A binder for this site on S-adenosylmethionine:tRNA ribosyltransferase-isomerase, from Thermodesulfobacteriota, must cover strands and loops where aromatic rings lie among charged side chains and backbone polar groups. Burying the rings is generally favorable, but polar groups stripped of water need new partners. Here we make one replacement at a time in an 84-residue helical minibinder and compare each mutant with the incumbent, the best design so far. All structures and binding effects are inferred by computation, not observed in experiments.

Target sequence: MVLIPKEFDIETYNYKLPEDLIAYYPPKERTESKLLVIDRKKEEFYFHEKFSEIENYLKEGDLLILNNTKVFPARIKGKKATGGEVELLLFQKPEGFIFTTSALIKGKRIKKGQEFKVNDAIKIKVLEKYEGGKFLVELKSKEYKLEELIYKYGKAPLPPYIKREPEDIDLERYQTVYAEKEGSIAAPTAGFHFDEILLTKLKEKGVIIKYITLHIGYGTFAPIKVKDIRKHKIEPEYVEVDEEVISEIKLAQAEKRRIIAVGTTVVRTLEFIARKGFIPYKGFCDLYIYPGFNFQVVSAMITNFHLPKSSLLLLVCAFAGRSLIFKAYEEAIKRKYRFYSYGDATFII

Starting binder: MKKVSLNKFLFFLFGIIIENKSYEGQLPKLVEIINEFLNNPEIEYDGVTKEQFEKLIEKIKGYISKEGIKELKDFFDYFLEKEN

## Mutant 1: G15T

Gly15, in the binder's first helix, has no steady target contact. The prediction for G15T is that binding is up. Threonine grazes target Ser102, Tyr130 and Leu136, while binder Phe11 gains Thr100 and Thr101 on the target and binder Phe79 loses target Phe99. A small side chain probably fills space that glycine leaves empty. This mutant becomes the incumbent.

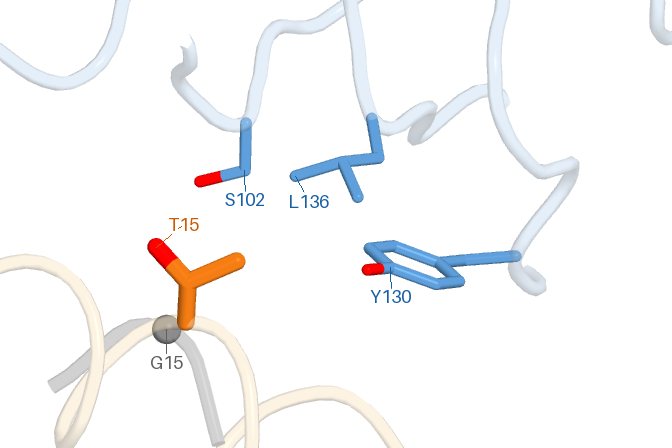
G15T near Ser102, Tyr130 and Leu136, with the old residue gray, the new one orange and target residues blue. These views use one predicted model apiece and draw its polar contacts as dashes; the text follows the consensus of the predictions, so the two can differ.

## Mutant 2: V31Y

Val31, in the second helix, rests against target Pro236. For V31Y, the computed call is far worse. No reliable bound arrangement emerges, so there are no new contacts to read. Tyrosine may be too large for the space.

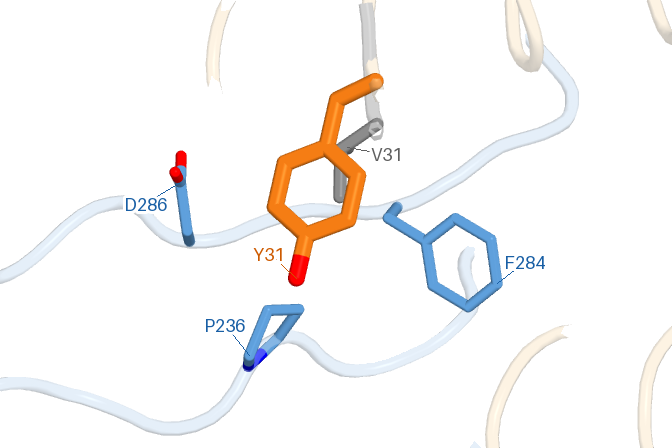
V31Y with target Pro236, Phe284 and Asp286.

## Mutant 3: N35K

Asn35, a turn further along, contacts target Tyr281 and Gly283 and hydrogen-bonds to the backbone of Phe284. Under N35K, predicted affinity drops sharply, and the model cannot place the binder with confidence. Lysine is longer, charged and unable to accept a hydrogen bond, making it a doubtful substitute for a short amide.

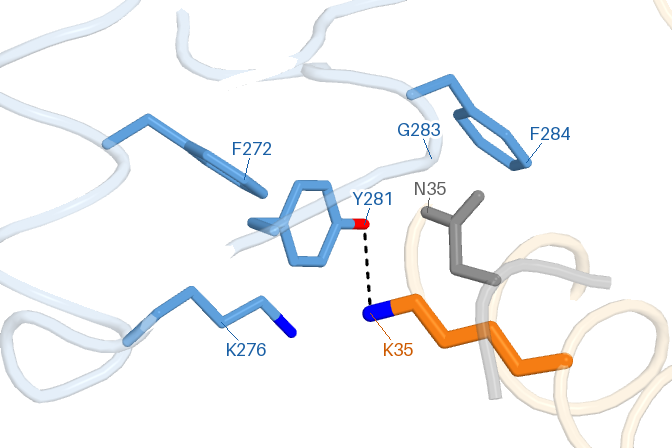
N35K with target Tyr281, Gly283 and Phe284.

## Mutant 4: N20T

Asn20, in a binder loop, touches target Tyr130. Modelled binding after N20T remains comparable. Threonine keeps that contact, so either small polar residue seems to serve. Binder Thr15 and Glu19 gain contacts with target Ser102 and Phe91, respectively, without clear benefit. The incumbent stays.

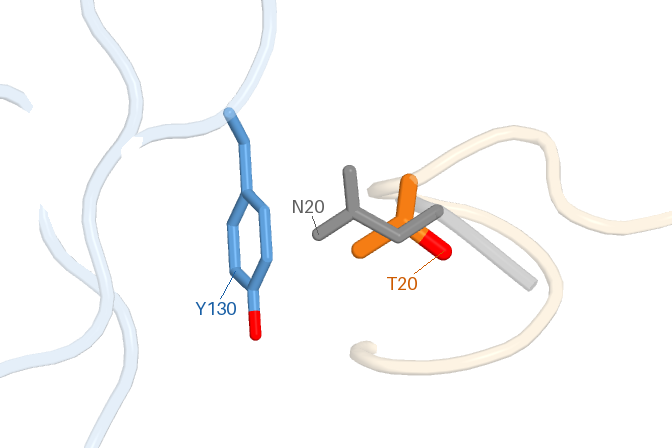
N20T beside target Tyr130.

## Mutant 5: N39E

Asn39, in the second helix, lies against target Tyr281 and hydrogen-bonds to the backbone of Lys282. With N39E, the binder is expected to hold the target far less firmly, and its placement becomes uncertain. If the amide donates to a backbone carbonyl, a carboxylate cannot take over the job.

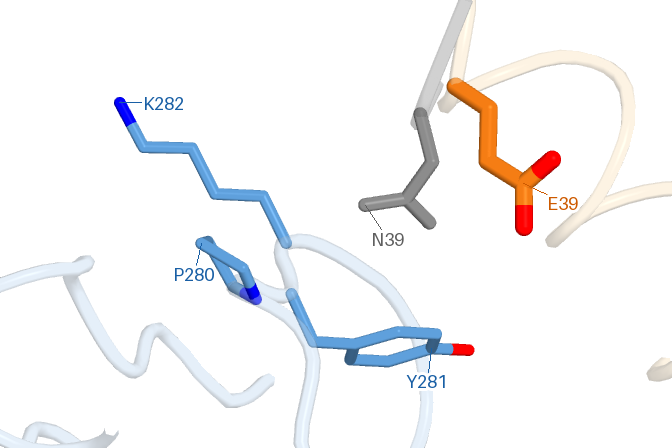
N39E with target Pro280, Tyr281 and Lys282.

## Mutant 6: V31R

The incumbent still has Val31 against target Pro236. The prediction for V31R is that binding is far down, with no trustworthy complex. Arginine and tyrosine differ in chemistry but both greatly outsize valine, which points to limited room.

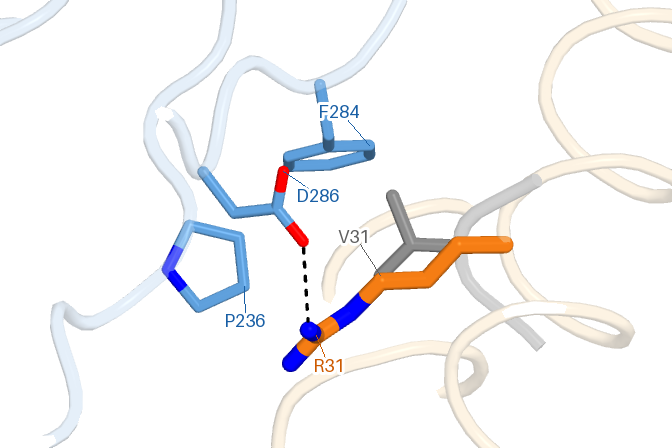
V31R with target Pro236, Phe284 and Asp286.

## Mutant 7: L27Y

Leu27, in the second helix, also meets target Pro236. L27Y draws a computed call of worse. Tyrosine keeps the proline contact, but binder Val31 loses it, and binder Phe75 loses target Leu136, among other shifts. The larger ring may prop its neighbor away from the surface.

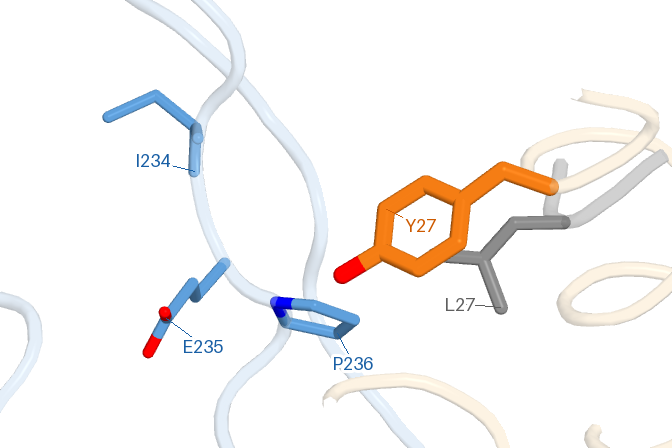
L27Y with target Ile234, Glu235 and Pro236.

## Mutant 8: N39F

Binder Asn39 pairs its contact on target Tyr281 with a hydrogen bond to the Lys282 backbone. Under N39F, predicted affinity falls steeply, and no dependable binding mode is found. A ring might seem suited to a neighboring tyrosine, but phenylalanine's side chain cannot supply the hydrogen bond.

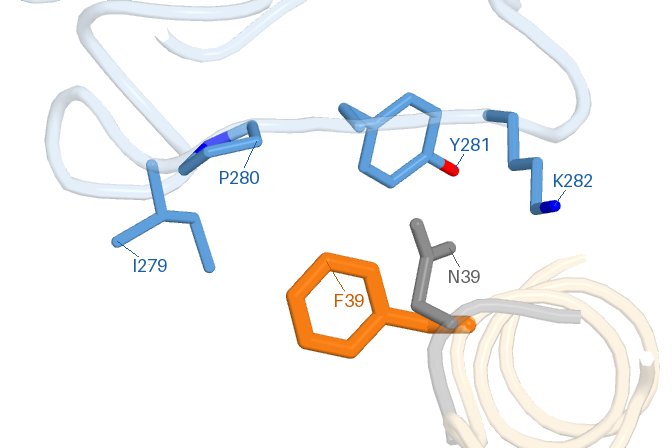
N39F with target Ile279, Pro280, Tyr281 and Lys282.

## Mutant 9: K8V

Lys8, in the first helix, leans on target Phe99, and in the starting design it also forms a salt bridge with target Glu95. Modelled binding after K8V deteriorates. Valine makes no lasting contact, probably for lack of reach, and it has no charge to offer. A new hydrogen bond from binder Asn35 to target Tyr281 does not compensate.

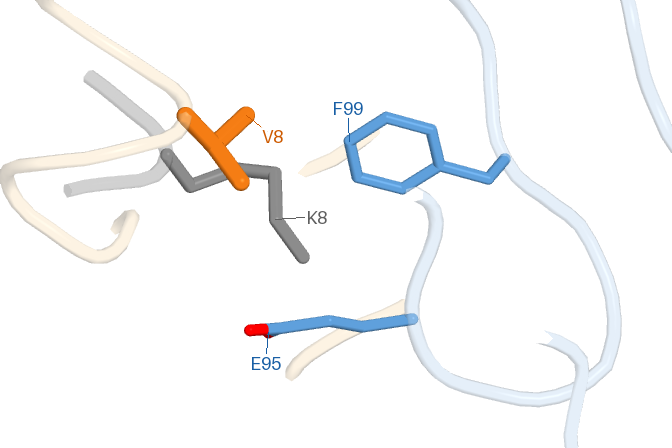
K8V with target Glu95 and Phe99.

## Mutant 10: I18M

Ile18, in the first helix, touches target Pro236 and Phe284. With I18M, the binder is expected to hold the target about as firmly. Methionine keeps Pro236 and trades Phe284 for Glu235, apparently an even exchange between nonpolar side chains. The replacement is not kept.

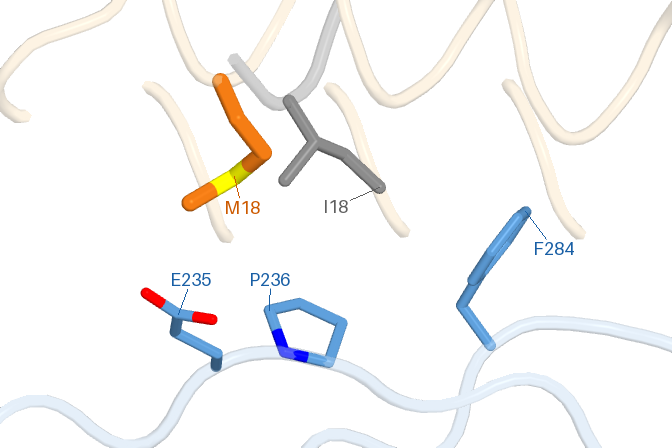
I18M with target Glu235, Pro236 and Phe284.

## Mutant 11: I64L

Ile64 sits in a binder loop without a steady target contact. The prediction for I64L is that binding is essentially flat. Leucine likewise stays clear of the target, which probably explains the indifference. The incumbent is unchanged.

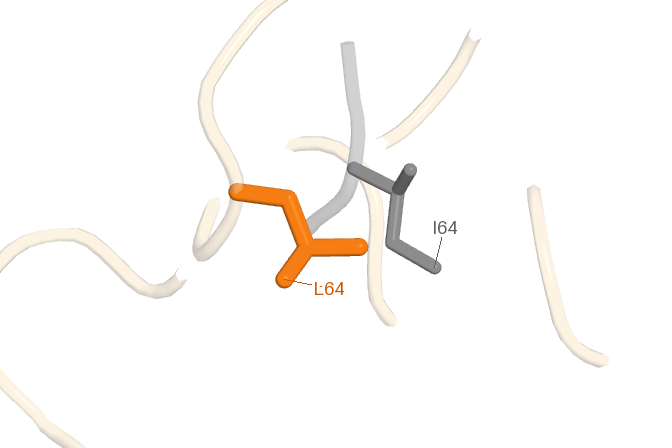
I64L, with no target residue close enough to be drawn.

## Mutant 12: F14Q

Phe14, in the first helix, presses against target Phe284. For F14Q, the computed call is far better. Glutamine retains that contact and adds a hydrogen bond to the backbone of target Pro236. Proline has no backbone NH, so the partner is presumably its carbonyl, which a phenyl ring cannot satisfy. Reduced bulk may also help. The new incumbent carries G15T+F14Q.

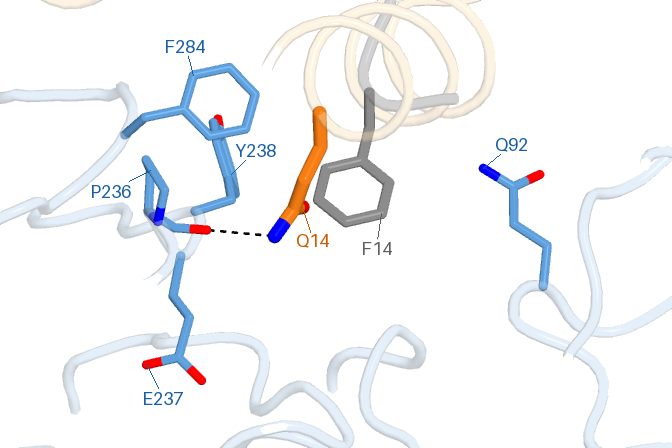
F14Q with target Pro236, Tyr238 and Phe284.

## Mutant 13: L10V

Leu10, a turn earlier, contacts target Tyr238 and Phe284. Under L10V, predicted affinity goes up. Valine keeps both partners, and binder Glu71 regains a hydrogen bond to target Tyr130 seen in the starting design. The shorter side chain may let the binder settle better, though the local contacts do not show why. L10V joins the incumbent.

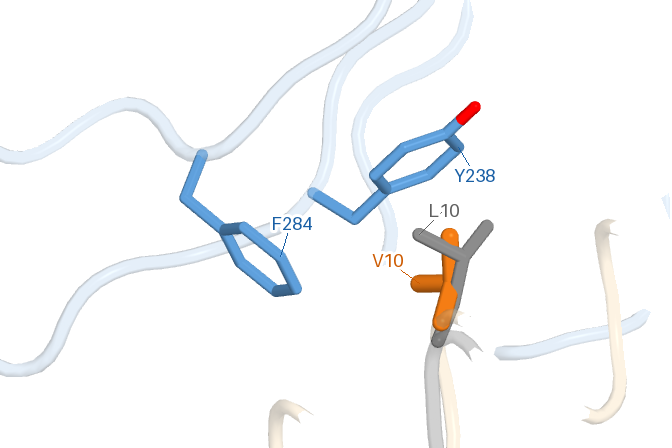
L10V with target Tyr238 and Phe284.

## Mutant 14: N39R

Binder Asn39 still contacts target Tyr281 and bonds to the Lys282 backbone. Modelled binding after N39R deteriorates greatly. Arginine lies against target Ile279 and Tyr281, but the hydrogen bond is gone. Acidic, aromatic and basic replacements all fare badly, suggesting that both the length and the bonding of asparagine matter.

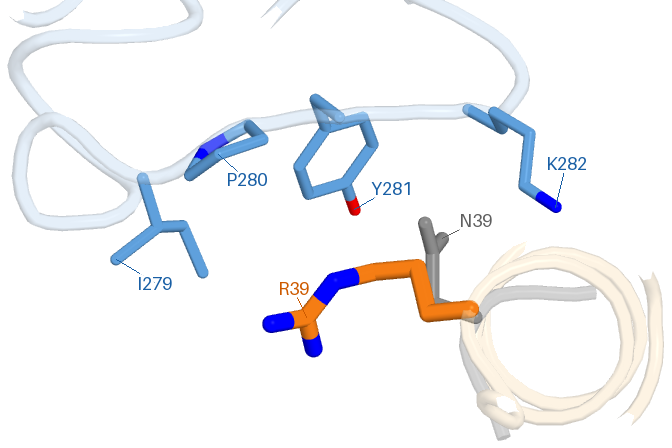
N39R with target Ile279, Tyr281 and Lys282.

## Mutant 15: I18K

In the current incumbent, Ile18 rests on target Pro236. With I18K, the binder is expected to hold the target less firmly. Lysine leaves the proline and only brushes target Lys134, Gly217 and Glu235. Since methionine keeps Pro236 and is tolerated, losing that nonpolar contact is a plausible cause.

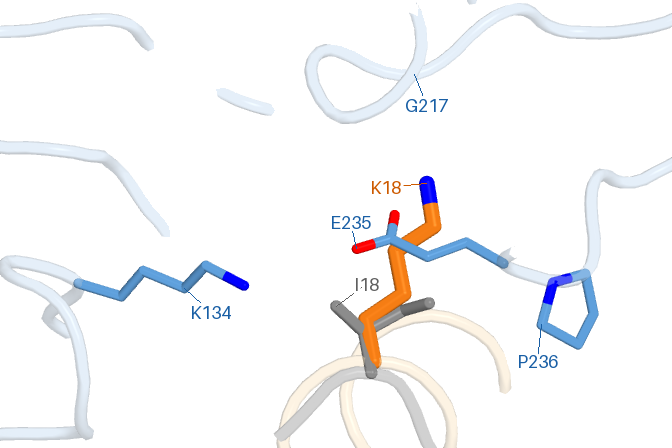
I18K with target Lys134, Gly217, Glu235 and Pro236.

## Mutant 16: I34K

Ile34, in the second helix, sits against target Phe284. The prediction for I34K is that binding is far down, and the model settles on no convincing complex. Burying a charge within the nonpolar group around that ring is probably costly.

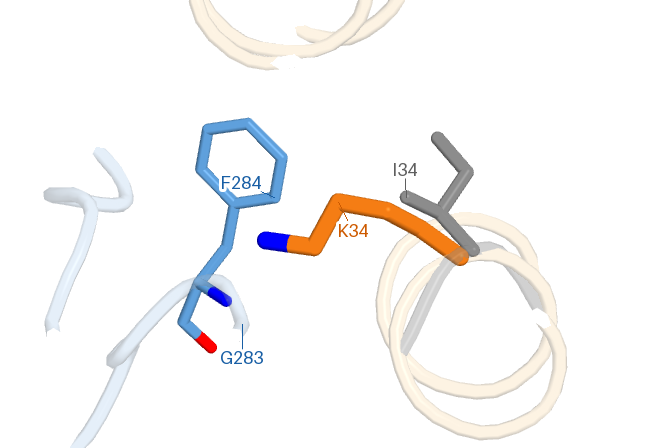
I34K laid onto the earlier design's pose, with target Gly283 and Phe284.

## Mutant 17: E19K

Glu19, in the first helix, only skims target Lys134. E19K receives a computed call of worse. Lysine forms a salt bridge with target Glu235, but binder Glu71 loses its hydrogen bond to target Tyr130. That loss, or placing a positive charge near Lys134, may outweigh the new pairing.

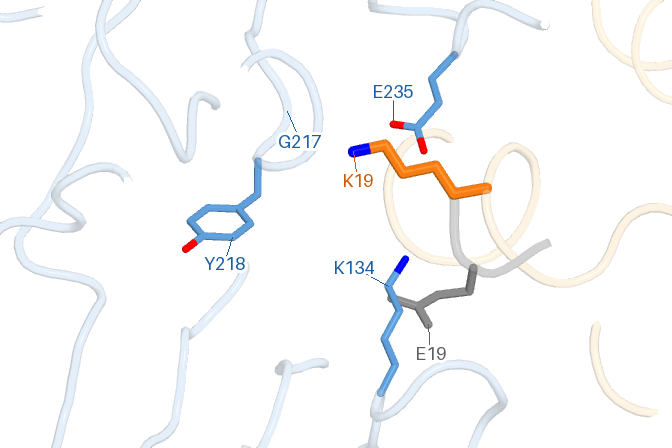
E19K with target Lys134 and Glu235, the old binder laid onto the new pose.

## The resulting design

The best design carries G15T+F14Q+L10V, all in the first helix. It is predicted to bind far better than the start, with a confidently modelled interface.

Final binder: MKKVSLNKFVFFLQTIIIENKSYEGQLPKLVEIINEFLNNPEIEYDGVTKEQFEKLIEKIKGYISKEGIKELKDFFDYFLEKEN

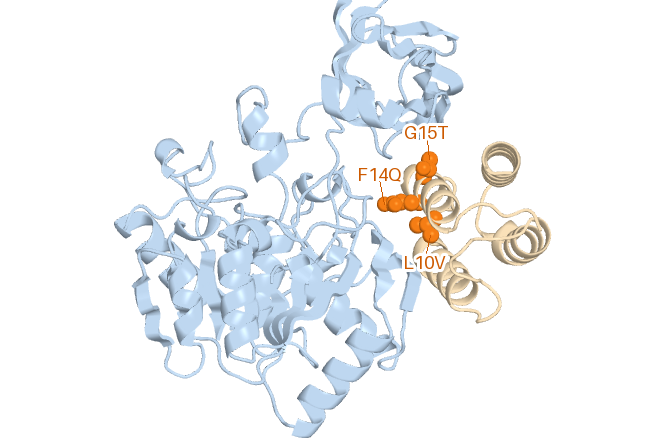
The final complex, with the target pale blue, the binder pale orange and side chains that differ from the start as orange spheres.

The predictions favor compact nonpolar side chains around target Phe284 and Pro236. Binder Val10 and Ile34 meet the phenylalanine, supported by the untested Leu13 and Leu38, while Ile18, Leu27 and Val31 cover the proline. Methionine is also acceptable at position 18.

They also favor neutral amides facing the target's backbone: binder Asn35 at Phe284, Asn39 at Lys282, and Gln14 near Pro236. Glutamine gives the largest predicted gain, although its hydrogen bond does not persist in the final model and remains a tentative explanation. Elsewhere, the models prefer threonine to glycine at binder position 15, beside target Ser102, and a lysine at position 8 that can reach target Glu95.

The predictions argue against extra bulk at binder positions 27 and 31, lysine at 18, 19, 34 or 35, and longer or bulkier substitutes for Asn39. On this surface, a well-fitting side chain appears to be worth more than a larger one or an added salt bridge.